How can a small protein grip a surface that mixes greasy side chains, charged arginines and a strand whose backbone needs hydrogen-bond partners? It has to shield the nonpolar parts from water while keeping the polar ones satisfied. That is the problem posed by this site on a bacterial ribulose-5-phosphate 4-epimerase/fuculose-1-phosphate aldolase.

The target sequence, possibly just one domain, is: MSFAHSPAGRIAESGPLSEAEQQTRIDLAAAYRLAALNGWDDLIYTHISASVPGEPGHFLINPFGLAFDEVCASNLVKIDIAGNIVGASEHPVNATGFALHAAVHAARDDAFCVLSCRL

The starting minibinder, 74 residues long, is: MLRIYFSLLKADEGEIYYEIDEKALEEIEKILNGEYVLKADNLEEALKEIKKRFKEIKEEKDGDYFPIIVIVKD

The two are predicted to dock like this:
């Protein structure tokens, strides 16, 4: 057993994002861009959430305060079922807007993505 | 392959989800038991199918609707 005492860059146990999470972030960001193109983003209750593969109970959702066409893979916010941010984020989330998504995700553990929008 | 459960609520019913109460839970259960509506290979295709269905619904129904869509991986 060796103690790696170098503070070199605060070696994170988590490391880089999994390929599955990175792909999910790319896909979800594209979904938000498509929602913007279709005009689905002009309602305050429109949200898209996706489960993080390999991390039960963790989800991705849009950052509060950004337009859907400003959402990208890197600024999506990871949250738990209660709406608490997991890890670091420059933006908050709309926890009230996530409540419906959380109930669906809790009731269906096979739900990959939940979309709420207004026609 | 993705399966897309598609449920419609009228717009005034959407406000009940600000407070998760007994009525909101009943409506969520109806959403979870909705019919399979669409299939798609990936999320991008799913959104295109959802858009097509939204246009059909707007042509067929009066009023504002609040779709809840649950996408499940097969």
């Amino acid at each position: 057993m060796s103690f790696a005492h170098s503070p070199a860059g605060r070696i994170a146990e988590s490391g880089p994002l999994s390929e599955a999470e990175q792909q999910t972030r790319i896909d979800l960001a594209a979904a938000y861009r498509l929602a913007a193109l279709n005009g689905w983003d002009d309602l305050i209750y429109t949200h898209i959430s996706a489960s993080v593969p390999g991390e039960p109970g963790h989800f991705l959702i849009n950052p509060f305060g950004l337009a859907f066409d400003e959402v990208c893979a890197s600024n999506l916010v990871k949250i738990d079922i209660a709406g608490n941010i997991v890890g670091a984020s420059e933006h908050p989330v709309n926890a009230t807007g996530f409540a419906l998504h959380a109930a669906v995700h809790a009731a269906r553990d096979d739900a990959f993505c939940v979309l709420s929008c207004r026609l | 392959m993705l399966r897309i459960y598609f449920s419609l609520l009228k717009a005034d019913e959407g406000e009940i989800y600000y407070e998760i109460d007994e009525k909101a839970l009943e409506e969520i259960e109806k959403i979870l038991n909705g019919e399979y509506v669409l299939k798609a290979d990936n999320l991008e295709e799913a959104l295109k199918e959802i858009k097509k269905r939204f246009k059909e619904i707007k042509e067929e129904k009066d009023g504002d609707y609040f779709p809840i869509i649950v996408i499940v991986k097969d």

The binder's third strand pairs with the target's backbone between Phe112 and Cys117. Its third helix lies against the target's Ala31, Leu34 and Trp40, while its first two helices cover the stretch around target Leu100. All structures here come from models, and every effect on binding is computed from them rather than measured. Each design alters the running best, initially the starting sequence. Changed residues always belong to the binder, and the partners they touch to the target.

Q: On the pairing strand, Ile68 touches target Leu100 and Ser116, and Ile71 makes backbone hydrogen bonds to Phe112 and Cys113. What follows from changing Ile68 to Val and Ile71 to Arg?

A: Predicted affinity is much lower, and no reliable binding arrangement emerges. A long, charged side chain may sit poorly where isoleucine rested against target Cys113, though the smaller valine could also contribute.

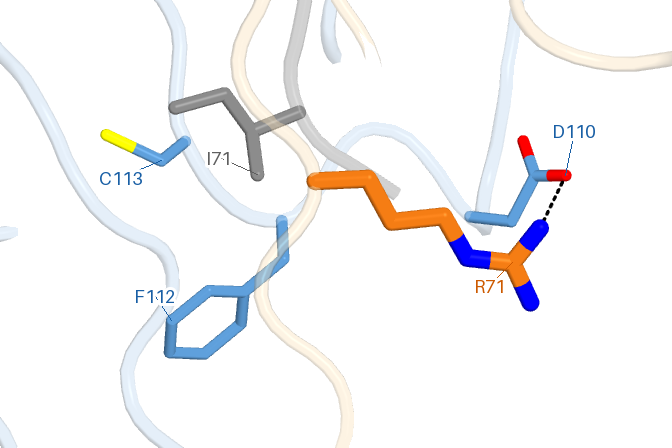
Ile71 to Arg beside target Asp110, Phe112 and Cys113, with the old side chain gray, the new one orange and target residues blue. Throughout, dashed lines are the polar contacts of just the one model drawn; the discussion ignores those that don't recur across predictions.

Q: What about Tyr17 to Phe, Phe54 to Val, Ile57 to Val and Ile71 to Asp? Tyr17 touches target Leu100, Phe54 nestles among Trp40, Cys117 and Leu119, Ile57 has no steady partner, and Ile71 pairs with Phe112 and Cys113.

A: The set is predicted to be severely damaging, and the binder cannot be placed with confidence. Shrinking a hydrophobic anchor and adding charge to the pairing strand are both plausible causes.

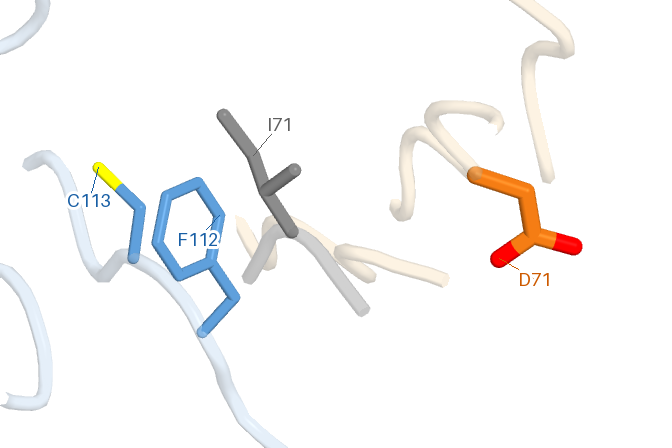
Ile71 to Asp near target Phe112 and Cys113, with the variant laid onto the earlier design's pose.

Q: Ile28 touches target Leu100, Ala103 and Val104, binder Leu43 meets Ala31, Asp64 forms a salt bridge with Arg118, and Ile71 rests against Cys113. How do Ile28 to Phe, Leu43 to Ala, Asp64 to Glu and Ile71 to Asn fare?

A: This design is predicted to bind far worse, with no dependable complex to inspect. Even an uncharged polar residue may be unwelcome at position 71, but the accompanying changes cloud that inference.

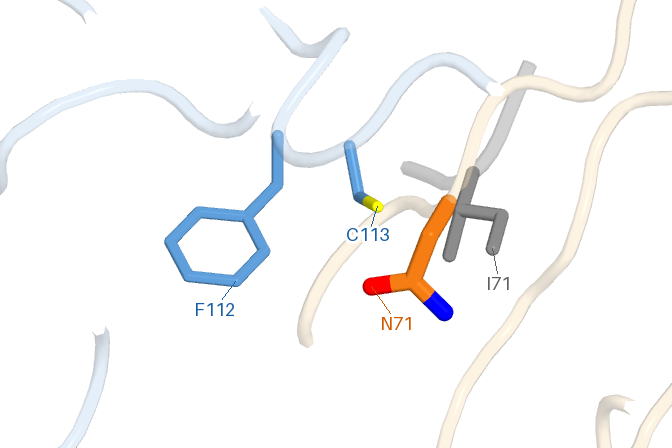
Ile71 to Asn beside target Phe112 and Cys113.

Q: Suppose we change Lys58 to Val, Ile68 to Phe, Ile69 to Val and Val72 to Lys? Lys58 grazes target Leu119, Ile68 touches Leu100 and Ser116, Ile69 pairs with Leu115, and Val72 meets Asp110.

A: Together they are predicted to diminish binding, and the binder's placement is uncertain. Three changes fall on the pairing strand, so a disturbed fit there is a reasonable guess.

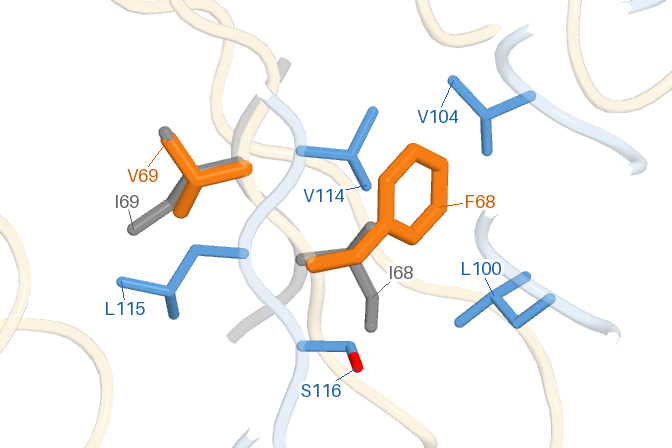
Ile68 to Phe and Ile69 to Val among target Leu100, Val104, Val114, Leu115 and Ser116.

Q: Tyr5 leans on and hydrogen-bonds to target Arg108, while Pro67 pairs with Cys117 and touches Leu119. What comes of Tyr5 to Gln and Pro67 to Leu?

A: The pair is predicted to be neutral, so the starting design remains the running best. Glutamine keeps a hydrogen bond to Arg108 and leucine preserves proline's contacts, which may explain the tolerance despite some shifts in packing elsewhere.

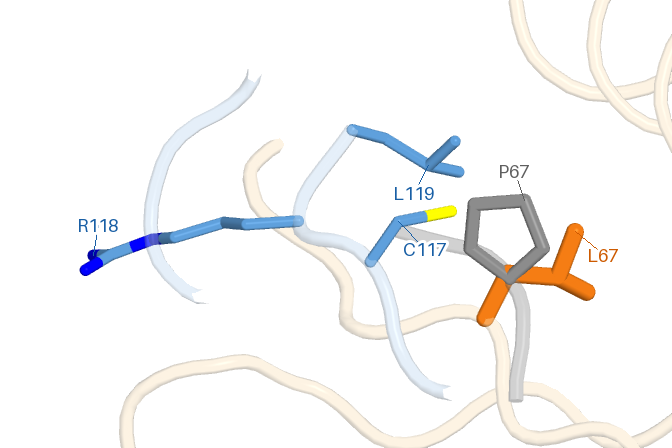
Pro67 to Leu beside target Cys117, Arg118 and Leu119.

Q: Ile28 in the second helix covers target Leu100, Ala103 and Val104, and Glu44 in the third just brushes Leu34. What happens with Ile28 to Tyr and Glu44 to Ile?

A: The combination is predicted to boost binding and becomes the running best. Tyr28 has no steady contact in this model, but Ile44 now rests on target Ala30. Replacing a charge with hydrocarbon beside a nonpolar patch could explain the gain, although neither change is tested alone.

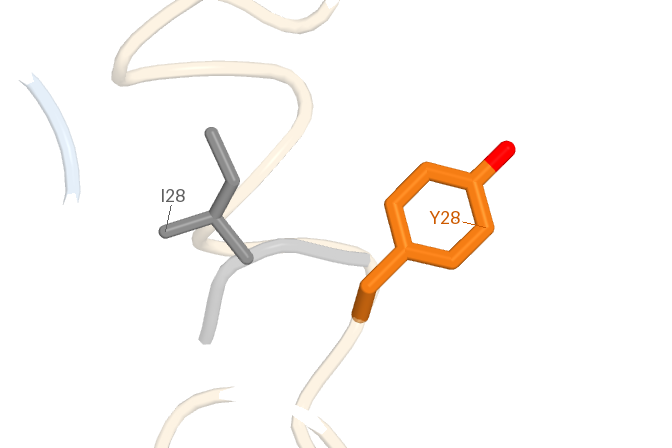
Ile28 to Tyr, with the old binder laid onto the new pose and no target residue close enough to draw.

Q: Leu2 now lightly touches target Phe112, and Tyr17 only skims Leu100. How about Leu2 to Val and Tyr17 to Trp?

A: Predicted affinity is about the same, and neither change is kept. Trp17 settles against Leu100, Val2 has no lasting contact, and binder Tyr28 and Leu32 reach target Val104. The contacts do not explain why this extra packing brings no benefit.

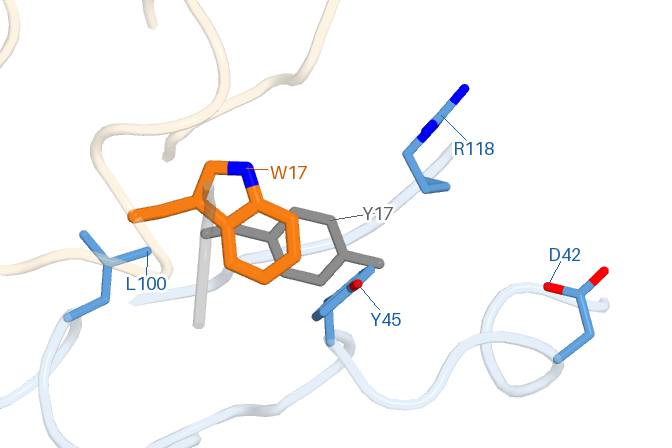
Tyr17 to Trp among target Asp42, Tyr45, Leu100 and Arg118.

Q: Phe6 has no regular partner, and Pro67 lies against target Leu119. What do Phe6 to Tyr and Pro67 to Trp do?

A: They are predicted to be tolerated, without displacing the running best. Tyr6 stays out of the interface, while Trp67 touches Cys117 and Leu119 and makes a backbone hydrogen bond to Cys117. Since leucine also fits, position 67 seems to have room for varied nonpolar shapes.

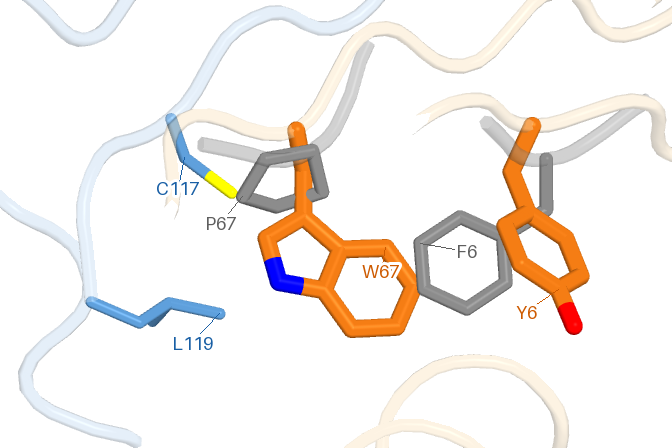
Pro67 to Trp and Phe6 to Tyr, with target Cys117 and Leu119.

Q: With Tyr17 skimming target Leu100 and Asp64 now lacking a steady partner, what is the effect of Tyr17 to Leu and Asp64 to Glu?

A: This design is predicted to bind better, and both changes carry forward. Leu17 sits against Leu100, and Glu64 just reaches target Arg118 and Leu119. Leucine may fit more neatly than an aromatic ring, or the longer acid may feel the arginine's charge; the two effects cannot be separated.

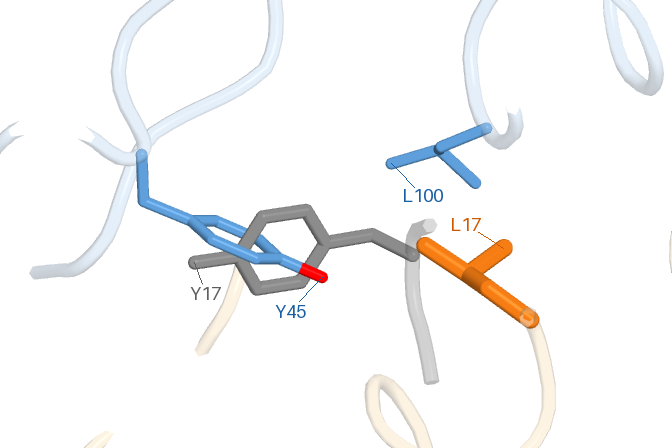
Tyr17 to Leu near target Tyr45 and Leu100, with the old binder laid onto the new pose.

Q: Phe54 spans target Trp40, Cys117 and Leu119, Gly63 grazes Leu119, Glu64 brushes Arg118 and Leu119, and Ile71 pairs with Phe112 and Cys113. What if we change Phe54 to Ile, Gly63 to Ala, Glu64 to Asp and Ile71 to Leu?

A: The result is predicted to be deleterious. Leu71 preserves the pairing, but Ile54 loses Cys117 and both loop residues lose their light contacts. Thinner packing around that end of the target strand may be responsible.

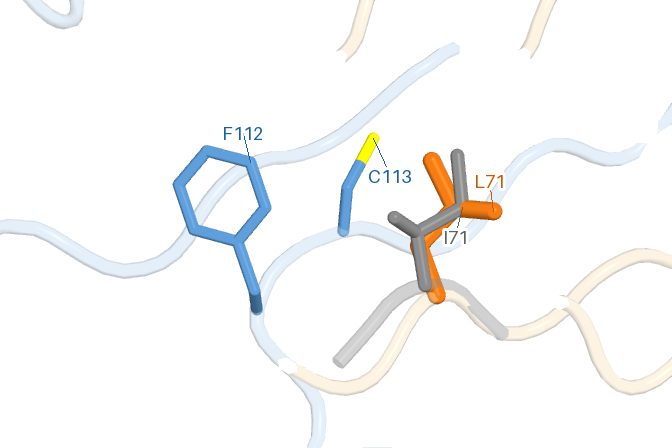
Ile71 to Leu beside target Phe112 and Cys113.

Q: Tyr28 touches target Ala103, Ile44 meets Ala30, Lys58 lies on Leu119, and Ile69 pairs with Leu115. Where do Tyr28 to Thr, Ile44 to Phe, Lys58 to Ala and Ile69 to Phe lead?

A: They are predicted to diminish binding sharply. Thr28 and Phe69 keep their partners, Phe44 shifts to target Leu34, and Ala58 hardly reaches Leu119. Binder Leu47 also loses target Trp40, among other lost contacts, so the two new rings may push the third helix out of place.

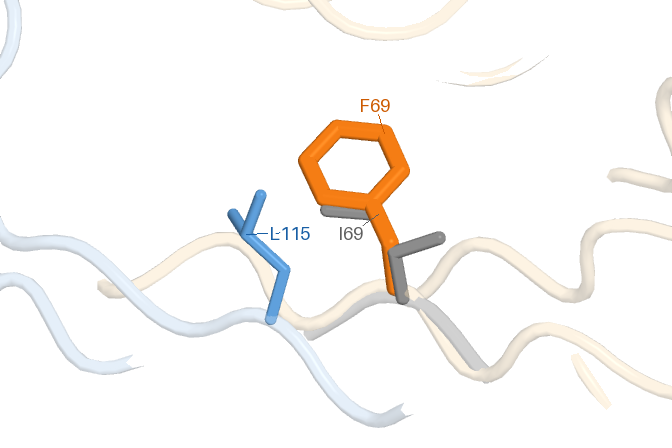
Ile69 to Phe beside target Leu115.

Q: What about Phe54 to Thr and Val72 to Ala, where the ring contacts target Trp40, Cys117 and Leu119 and the valine touches Asp110?

A: Predicted affinity is lower. Ala72 still meets Asp110, but Thr54 retains only Leu119. A small polar side chain probably cannot fill the space that the ring occupied.

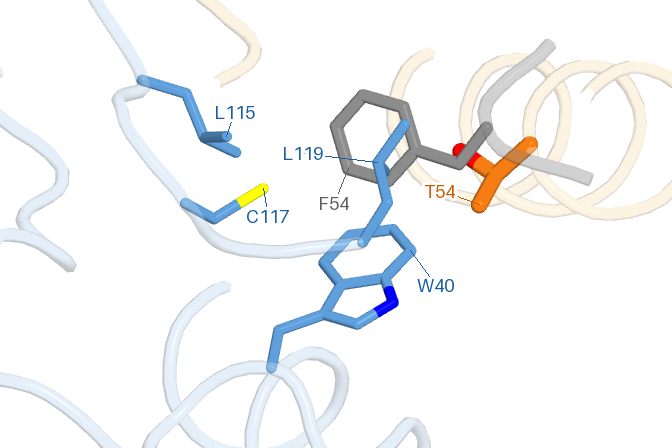
Phe54 to Thr among target Trp40, Leu115, Cys117 and Leu119.

Q: Ile4 has no steady contact, Leu17 touches target Leu100, Lys58 meets Leu119, and Ile71 pairs with Phe112 and Cys113. How does the binder respond to Ile4 to Phe, Leu17 to Asp, Lys58 to Glu and Ile71 to Leu?

A: It is predicted to bind much worse. Leu71 keeps the pairing and touches more of the strand, but Phe4, Asp17 and Glu58 have no stable partners, and binder Ile50 and Phe54 lose target Trp40. Acids are probably poor neighbors for the two target leucines.

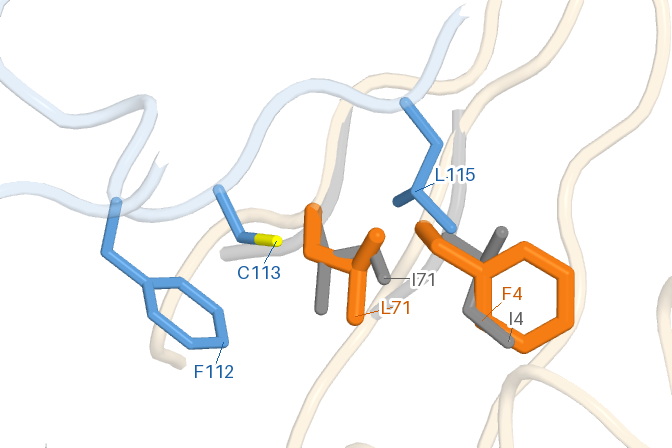
Ile71 to Leu and Ile4 to Phe, with target Phe112, Cys113 and Leu115.

Q: Glu29 grazes target Ala107, while Phe54 bridges Trp40, Cys117 and Leu119. What results from Glu29 to Asp and Phe54 to Leu?

A: The pair is predicted to be damaging. Asp29 loses its faint contact, and Leu54 holds only Leu119. Hydrophobicity alone seems insufficient at position 54, where the ring's reach may matter, though the other change could share the blame.

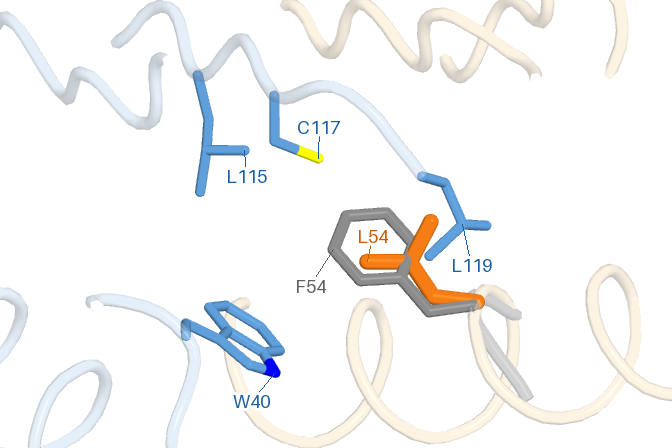
Phe54 to Leu among target Trp40, Leu115, Cys117 and Leu119.

Q: Leu32 lies against target Val104 and Arg108, and Val72 against Asp110. How do Leu32 to Val and Val72 to Met compare?

A: This design is predicted to bind worse. Met72 spreads over target Arg108, Asp110 and Ala111, while Val32 trades its packing for a backbone hydrogen bond to Arg108. Binder Tyr5, Leu17 and Val70 also lose contacts, suggesting that broader coverage of the target loop does not repay the lost packing.

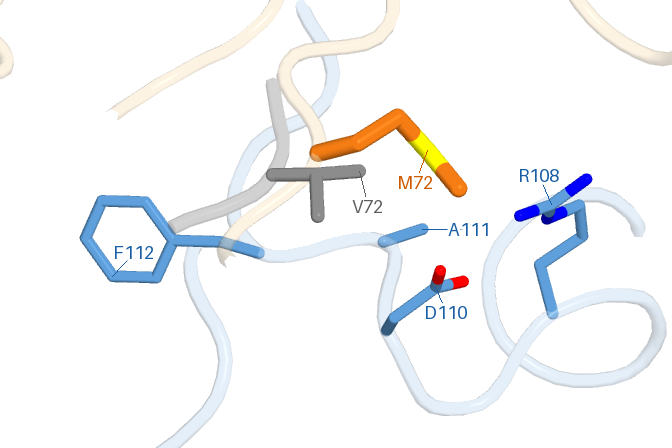
Val72 to Met beside target Arg108, Asp110, Ala111 and Phe112.

Q: Leu17 touches target Leu100, Ile44 meets Ala30, Ile71 pairs with Phe112 and Cys113, and Asp74 has no regular partner. What follows from Leu17 to Thr, Ile44 to Glu, Ile71 to Asn and Asp74 to Gln?

A: The changes are predicted to be strongly deleterious, and no convincing bound arrangement appears. Three hydrophobic contact residues turn polar at once, which likely removes much of the reward for burying this surface.

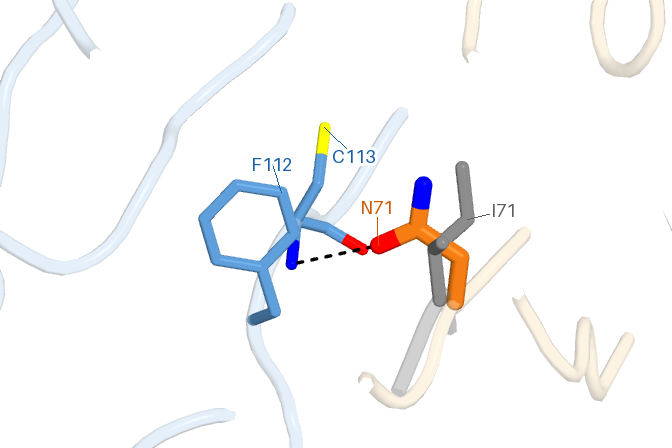
Ile71 to Asn near target Phe112 and Cys113.

Q: Glu27 has no steady contact, Leu47 touches target Ala31, Leu34 and Trp40, Phe66 lies on Cys117 and Arg118, and Lys73 meets Phe112. What happens with Glu27 to Gln, Leu47 to Met, Phe66 to Met and Lys73 to Arg?

A: The set is predicted to be advantageous and becomes the running best. Met47 keeps leucine's partners and adds target Leu115. Met66 retains only Arg118, Arg73 stays on Phe112, and Gln27 remains unengaged. Methionine's flexible reach at position 47 is an appealing explanation, but no design isolates it.

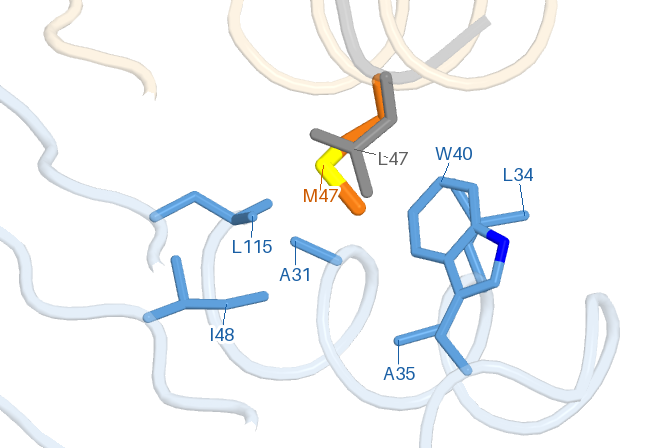
Leu47 to Met among target Ala31, Leu34, Ala35, Trp40, Ile48 and Leu115.

That design is the overall best, and it is predicted to bind far better than the start. It carries Tyr17 to Leu, Glu27 to Gln, Ile28 to Tyr, Glu44 to Ile, Leu47 to Met, Asp64 to Glu, Phe66 to Met and Lys73 to Arg.

Its sequence is: MLRIYFSLLKADEGEILYEIDEKALEQYEKILNGEYVLKADNLIEAMKEIKKRFKEIKEEKDGEYMPIIVIVRD

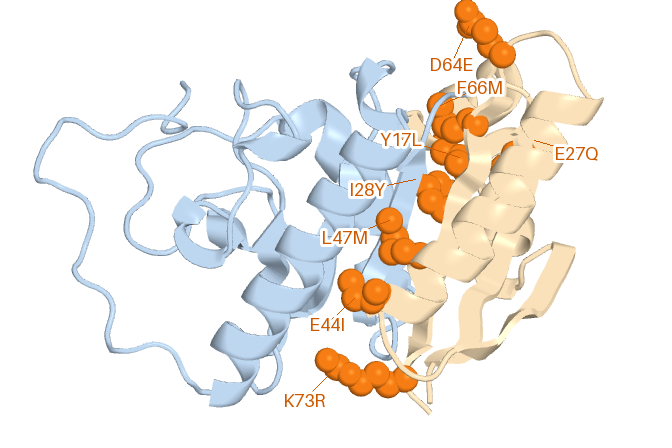
The whole final complex, with the target pale blue, the binder pale orange and side chains that differ from the start as orange spheres.

So what does this target want? The predictions favor a binder strand that pairs with the target's backbone through positions 67, 69 and 71, with isoleucines at 68, 69 and 71 and some freedom among nonpolar residues at 67. Beside it, they favor a hydrophobic helix face: Ile44 against target Ala30 and Leu34, Met47 reaching target Leu115, and Phe54 spanning target Trp40, Cys117 and Leu119. Binder leucines at 17 and 32 complete the cover over target Leu100, Val104 and Arg108.

Because the changes always come in groups, the warnings are inferences. The predictions disfavor designs with polar or charged residues at binder positions 17 and 71, apart from the workable starting tyrosine at 17, and designs with phenylalanine at 44, 68 or 69. Every design that swaps the ring at position 54 for something smaller is also predicted to bind worse.